Q: The target is a DUF4873 domain-containing protein from Actinomycetes: MSDHEPAHDHDDDAGGYTGPATITVGGRRPVEANVQLIGHFDPIAGRYQWQGRIRGLKAVSDPADPPVAEGTEVRISTPHGAGEGTLSAEDAFGGHVVRGVSAPPFAQLPDDVDR

The starting design is a 68-residue minibinder: MSIIERILRILRRYHPNALVFDEEDTYVLFQWEYYSDGKSYLFNLFYGKEDGRFYLEVYIFDYYYLSR

Here is the predicted structure of the unmutated complex.
């Protein structure tokens, strides 16, 4: 019968994702890079907020592409979904901060309604 | 106590929500957030393992405004 059972872990990775992702900066060719993403529900905005950091984007990008400018649009796709955000310019150690503008590209952490 | 734990302890004295966001061979990234006046401030404090220096970068984001 079926099937393999899901893992026993609850979805406590909810509210975040760390691992490989497909990154599309503006209209550029998609590339693969590791990300660290986190999120939470923002009751003031009435929606889920997420943000994170992309490591090593320059190293996997076409050398002919211009440096990523502050505020550049990005699409991030993970095994759990896709989302959109804006990037910072490259930080001191080669990463880019991303601020989400869409639903997160990972499972949302349910609000704490059962407590 | 490691240098990373010492730094985090000092940071948490002033910013209780500080955490290690990322650690690589050449750096540790400490991160915390602050919210005020409709803005979100993200503080990224890198400790460079090779030079022992700190690099602070701050990102300021507006909250979304209500659409009409």
């Amino acid at each position: 019968m079926s099937d393999h059972e899901p893992a026993h872990d609850h979805d406590d990775d909810a509210g975040g994702y760390t691992g490989p992702a497909t990154i599309t900066v503006g209209g550029r060719r998609p590339v693969e890079a590791n990300v660290q993403l986190i999120g939470h529900f923002d009751p003031i905005a009435g929606r889920y907020q997420w943000q994170g950091r992309i490591r090593g984007l320059k190293a996997v990008s076409d050398p002919a592409d211009p440096p990523v400018a502050e505020g550049t649009e990005v699409r991030i796709s993970t095994p759990h979904g896709a989302g959109e955000g804006t990037l910072s310019a490259e930080d001191a150690f080669g990463g880019h901060v991303v601020r989400g503008v869409s639903a997160p590209p990972f499972a949302q952490l349910p609000d704490d309604v059962d407590r | 106590m490691s240098i990373i734990e010492r730094i985090l302890r000092i940071l948490r004295r002033y910013h209780p929500n500080a955490l290690v966001f990322d650690e690589e061979d050449t750096y540790v990234l400490f991160q915390w957030e602050y919210y005020s006046d409709g803005k979100s401030y993200l503080f990224n404090l890198f400790y460079g393992k090779e030079d022992g220096r700190f690099y602070l970068e701050v990102y300021i984001f507006d909250y979304y405004y209500l659409s009409r």

What is the site like?

A: The binder's four strands lie against target strands and nearby loops. There the target offers positive charges at Arg53, Arg55 and Arg99, negative charges at Asp42 and Asp91, and nonpolar surface at Ile38, Phe93 and Val97. All structures and changes in binding described here come from computation, not measurement.

Q: What does Asn44Trp do on the binder's third strand?

A: It comes out far behind in the prediction. Asn44 only grazes target Val97, yet with tryptophan the model finds no reliable placement for the binder. The large ring may not fit.

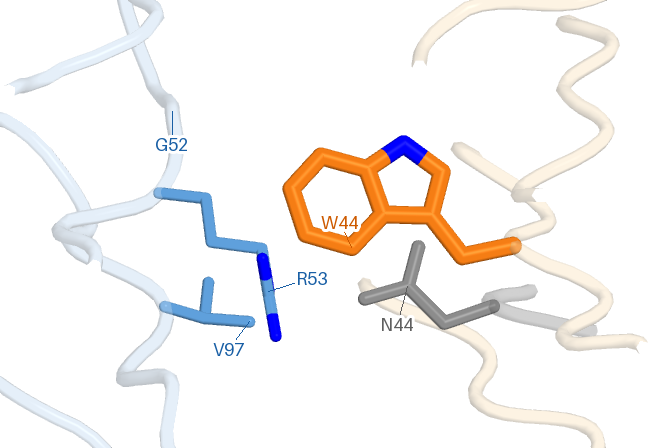
Asn44Trp, with the old side chain gray, the new one orange, and target Gly52, Arg53 and Val97 blue. Here and below, any dashes link polar atoms that lie close in one sampled model; the description keeps to bonds found in a majority of the models.

Q: And Phe46Ile, on the same strand?

A: Predicted binding is greatly reduced. Phe46 rests against target Arg53, Asp91 and Phe93, while the mutant has no dependable pose. Isoleucine is also hydrophobic, so the ring's shape probably matters.

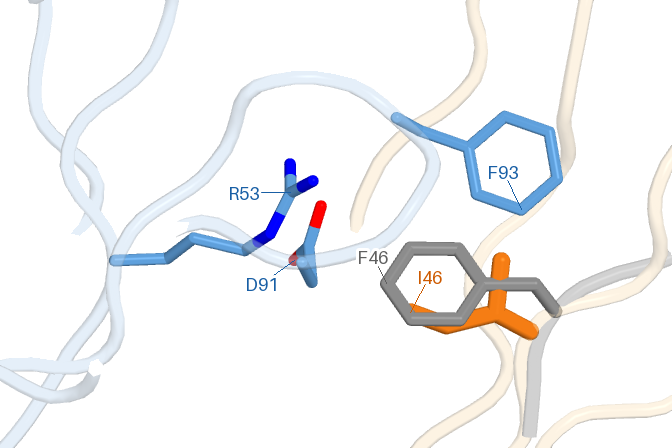
Phe46Ile beside target Arg53, Asp91 and Phe93.

Q: What about Tyr59Phe on the fourth strand?

A: This mutant is less likely to bind, by the model. Either ring lies against target Ser88 and Val97, so the contacts don't explain the cost of removing the hydroxyl.

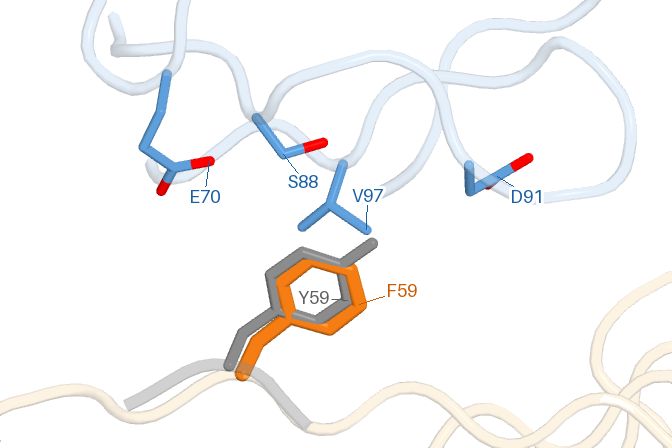
Tyr59Phe with target Glu70, Ser88, Asp91 and Val97.

Q: How does Tyr27His fare on the second strand?

A: It falls behind in the prediction. Tyr27 hydrogen-bonds to target Arg53 and leans on target Phe93; histidine keeps only the latter contact, perhaps for lack of reach. Binder Asp22 gains contact with target Gln36, and binder Glu24 a salt bridge to target Arg53, without making up the difference.

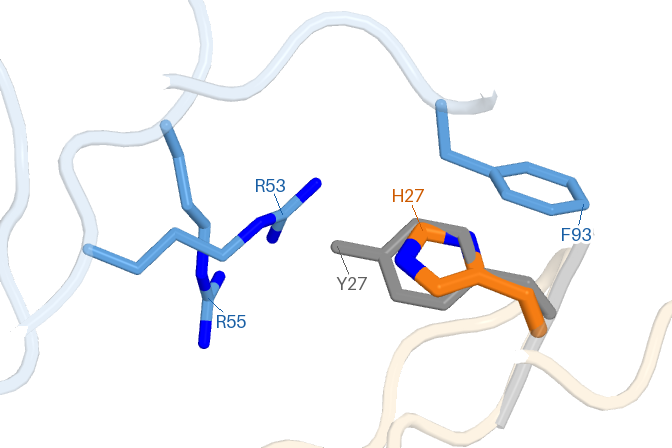
Tyr27His near target Arg53, Arg55 and Phe93.

Q: And Tyr27Ile?

A: Predicted binding drops sharply. Isoleucine still meets target Phe93, but its side chain cannot hydrogen-bond to target Arg53. The binder shifts, bringing its Leu19 onto target Ile38, while its Asp22 loses salt bridges to target Arg53 and Arg55 and its Phe46 leaves target Asp91.

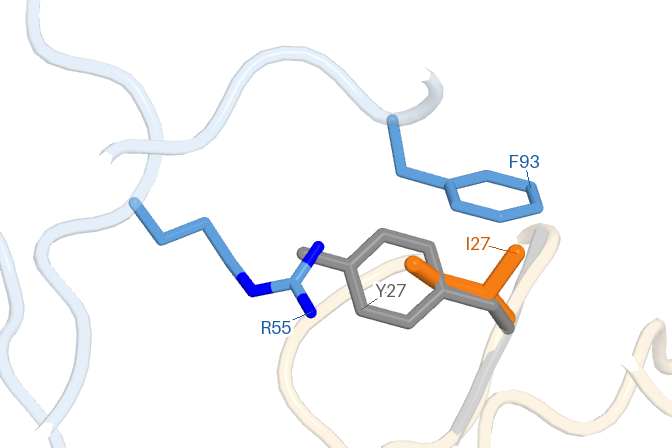
Tyr27Ile with target Arg55 and Phe93, the old binder overlaid on the new pose.

Q: What happens with Asn44Val?

A: The model makes binding much less likely. Asparagine's light touch on target Val97 gives way to an uncertain pose. Since valine is small, bulk alone cannot explain both substitutions here; asparagine's polarity may matter.

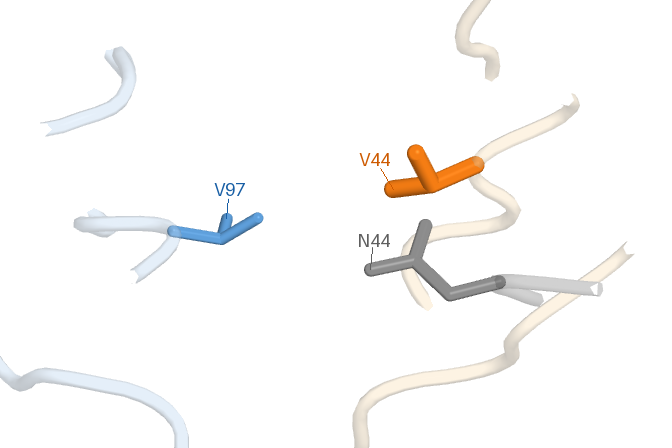
Asn44Val next to target Val97.

Q: What about Phe61Tyr on the fourth strand?

A: It comes out ahead in the prediction and becomes the parent sequence. Both rings lie against target Arg99. A more polar ring may suit that charged neighbor, but no new contact accounts for the gain.

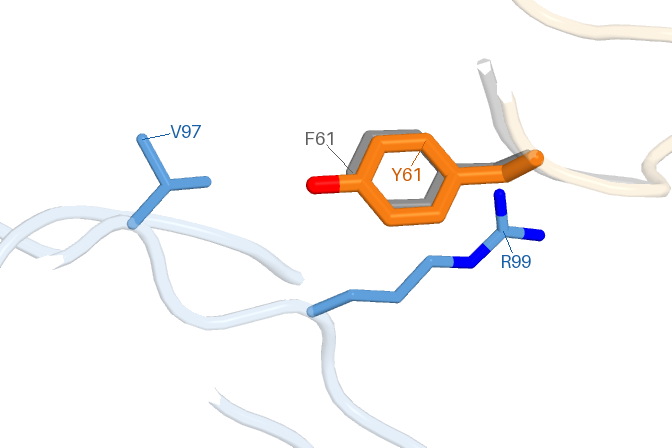
Phe61Tyr beside target Val97 and Arg99.

Q: How does Glu24Asp, on the first strand, compare with that parent sequence?

A: Predicted binding is essentially unchanged, and Glu24 stays. Glutamate lies along target Arg55 and forms a salt bridge, whereas the shorter aspartate hardly reaches it. A new backbone hydrogen bond from binder Glu23 to that arginine may compensate.

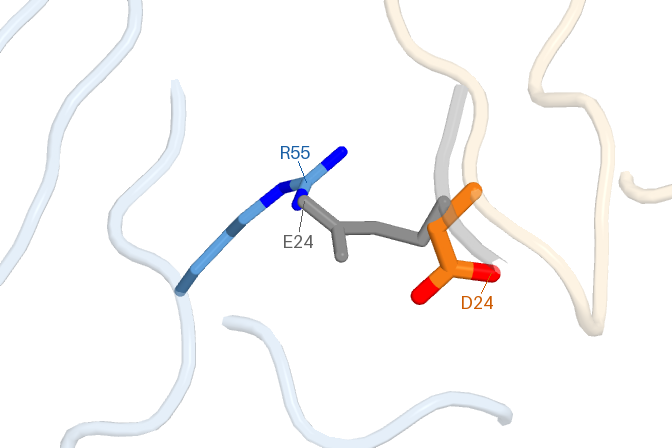
Glu24Asp next to target Arg55.

Q: And Tyr63Leu, in a binder loop?

A: It comes out about level in the prediction and is not kept. Tyr63 touches and hydrogen-bonds to target Asp42, while leucine just brushes target Arg99. Binder Glu33 gains a salt bridge to that arginine, possibly offsetting the loss.

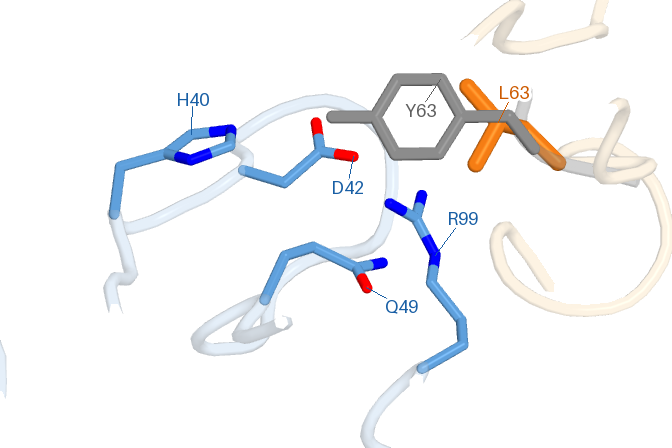
Tyr63Leu among target His40, Asp42, Gln49 and Arg99.

Q: What does Tyr61Leu do?

A: It reduces predicted binding, so Tyr61 remains. The pose moves, and leucine settles against target Gln49 and Gln51 instead of Arg99. A flat ring seems a better partner for arginine's planar end.

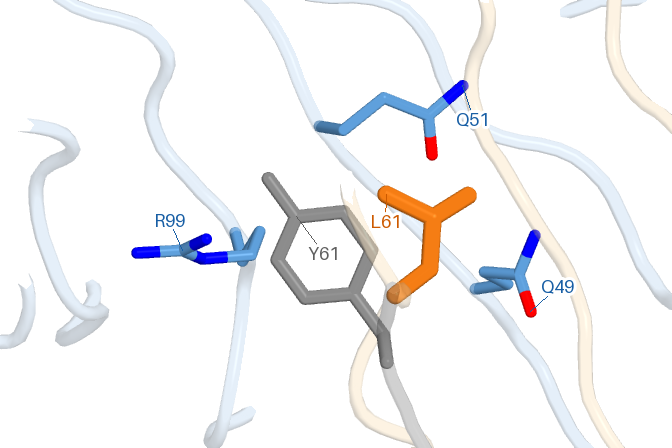
Tyr61Leu with target Gln49, Gln51 and Arg99, the old binder overlaid on the new pose.

Q: What about Val20Ile together with Tyr27Leu?

A: The pair lands far behind in the prediction, with no trustworthy pose. In the parent sequence, Val20 on the first strand has no consistent target contact, while Tyr27 engages target Arg53 and Phe93. The earlier Tyr27 mutants make its loss a plausible cause, but these two substitutions are not separated.

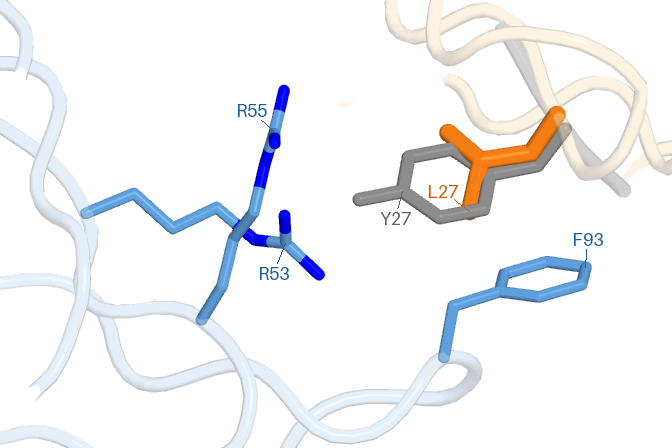
Tyr27Leu with target Arg53, Arg55 and Phe93, the mutant overlaid on the earlier pose.

Q: And Glu24Gln with Ser40Glu?

A: Predicted binding is improved, and both join Tyr61 in the parent sequence. Gln24 stays against target Arg55, trading a salt bridge for a hydrogen bond. On the third strand, Ser40 only skims target Arg99, whereas the longer, negative Glu40 forms a salt bridge with it, despite the like charge of target Asp42 nearby. Neither substitution can be credited alone.

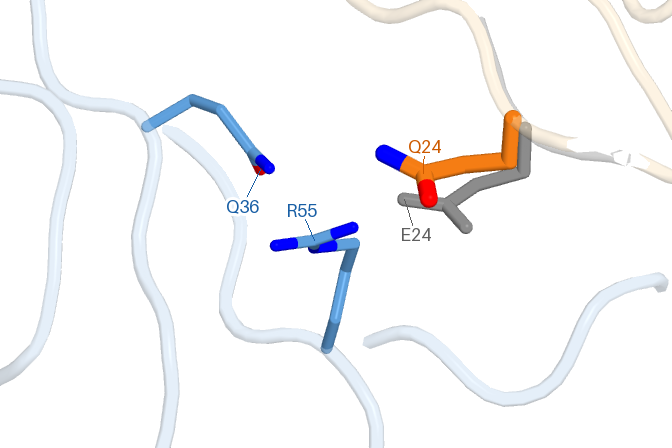
Glu24Gln beside target Gln36 and Arg55.

Q: How do Tyr27Pro and Leu66Arg fare together?

A: This mutant is far less likely to bind, by the model. Proline keeps contact with target Phe93 but loses the hydrogen bond to target Arg53, and it generally suits strands poorly. Loop residue Leu66 has no stable target contact; arginine there hydrogen-bonds to target Gln49 and presses against both it and the similarly charged target Arg99.

The binder shifts, so its Leu19 and Leu42 meet target Ile38 and Val97, respectively. Its Phe21 leaves target Ile38 and Gly52, and its Asp22 loses the salt bridge to target Arg53. Either substitution could contribute.

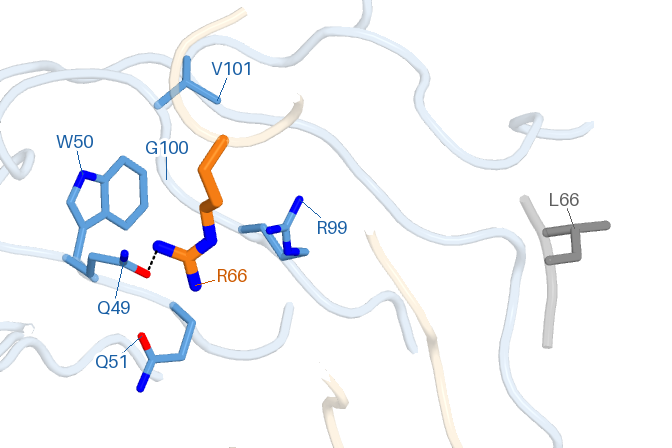
Leu66Arg with target Gln49, Gln51 and Arg99, the old binder overlaid on the new pose.

Q: What of Leu19Ile with Glu33Asn?

A: Predicted binding stays about the same, and neither is carried forward. Position 19, on the binder's first strand, makes no lasting target contact either way. On the second strand, Glu33 grazes target His40 and Gln51 while asparagine holds no contact, so there is probably little to lose.

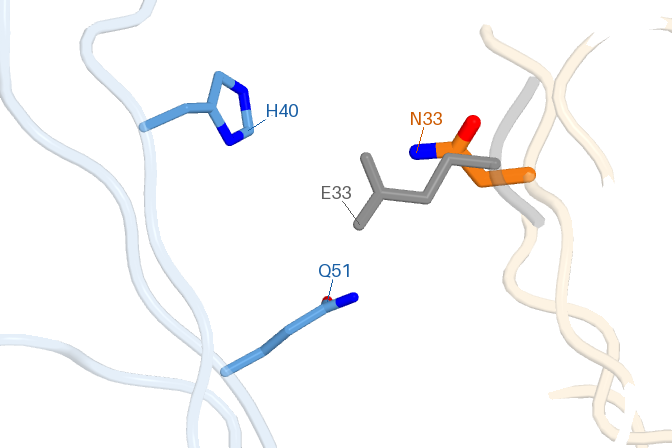
Glu33Asn near target His40 and Gln51.

Q: And Phe46Gln?

A: It trails the parent sequence by a wide margin in the prediction. A flexible, polar side chain replaces the ring against target Arg53, Asp91 and Phe93, and no reliable pose emerges. As with isoleucine, the missing flat surface may be responsible.

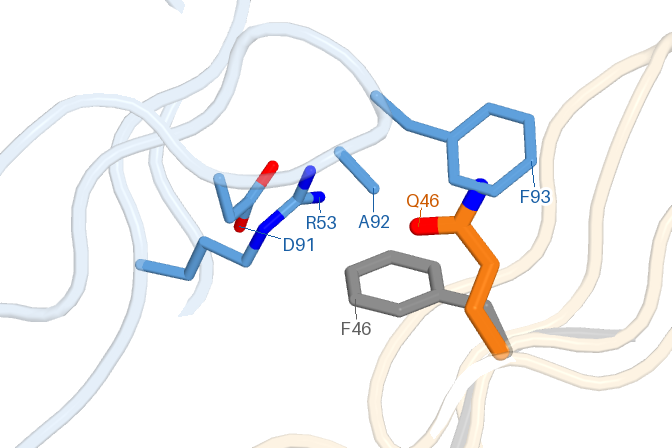
Phe46Gln with target Arg53, Asp91, Ala92 and Phe93, the mutant overlaid on the earlier pose.

Q: What does Phe21Leu do on the first strand?

A: The mutant is about as likely to bind, by the model, and Phe21 stays. The ring covers target Gln36, Ile38 and Gly52; in a shifted pose, the smaller leucine reaches only the first. A new hydrogen bond from binder Glu33 to target Gln51 may balance this.

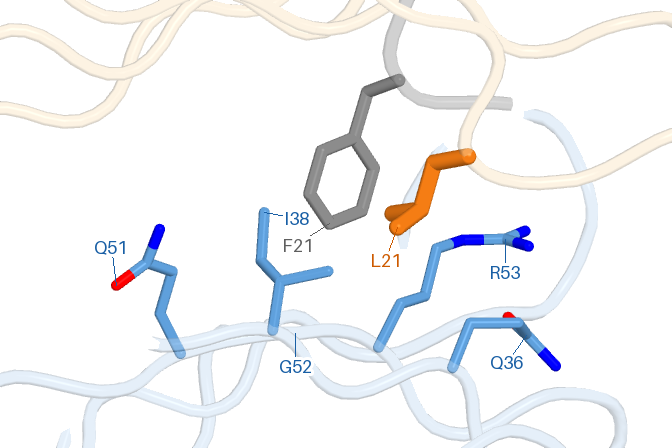
Phe21Leu among target Gln36, Ile38, Gln51 and Gly52.

Q: And Phe46His?

A: Predicted binding is much reduced. The model cannot place the binder with confidence once histidine replaces the ring facing target Arg53, Asp91 and Phe93. Histidine is flat too, so the three substitutions together suggest a need for both ring shape and hydrophobicity.

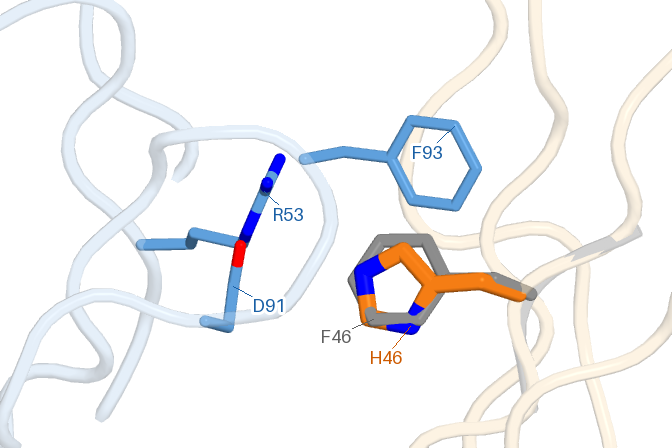
Phe46His with target Arg53, Asp91 and Phe93, the mutant overlaid on the earlier pose.

Q: Which design is best overall?

A: The one carrying Glu24Gln, Ser40Glu and Phe61Tyr, which comes out ahead of the start with a confidently predicted interface: MSIIERILRILRRYHPNALVFDEQDTYVLFQWEYYSDGKEYLFNLFYGKEDGRFYLEVYIYDYYYLSR

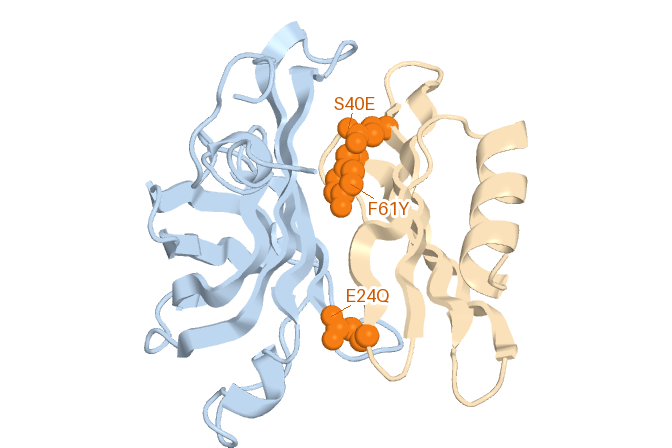
The whole final complex, with the target pale blue, the binder pale orange and the side chains changed from the start as orange spheres.

Q: What does this target want from a binder?

A: The predictions favor a sheet presenting aromatic rings, above all Phe46 against target Arg53, Asp91 and Phe93, and Tyr27, which adds a hydrogen bond to target Arg53. They also prefer tyrosine at binder position 59, against target Ser88 and Val97, and at 61, against target Arg99.

Around those rings, the favored design gives the arginines acidic or polar partners: binder Asp22, Gln24 and Glu40 meet target Arg53, Arg55 and Arg99, respectively, though Gln24 and Glu40 are supported only as a pair. Binder positions 19, 21, 33 and 63 tolerate the substitutions tried. The predictions argue against replacing the binder's Phe46 or Tyr27, removing its ring at 61, or swapping Asn44 for a hydrophobic residue, however slight its contact looks.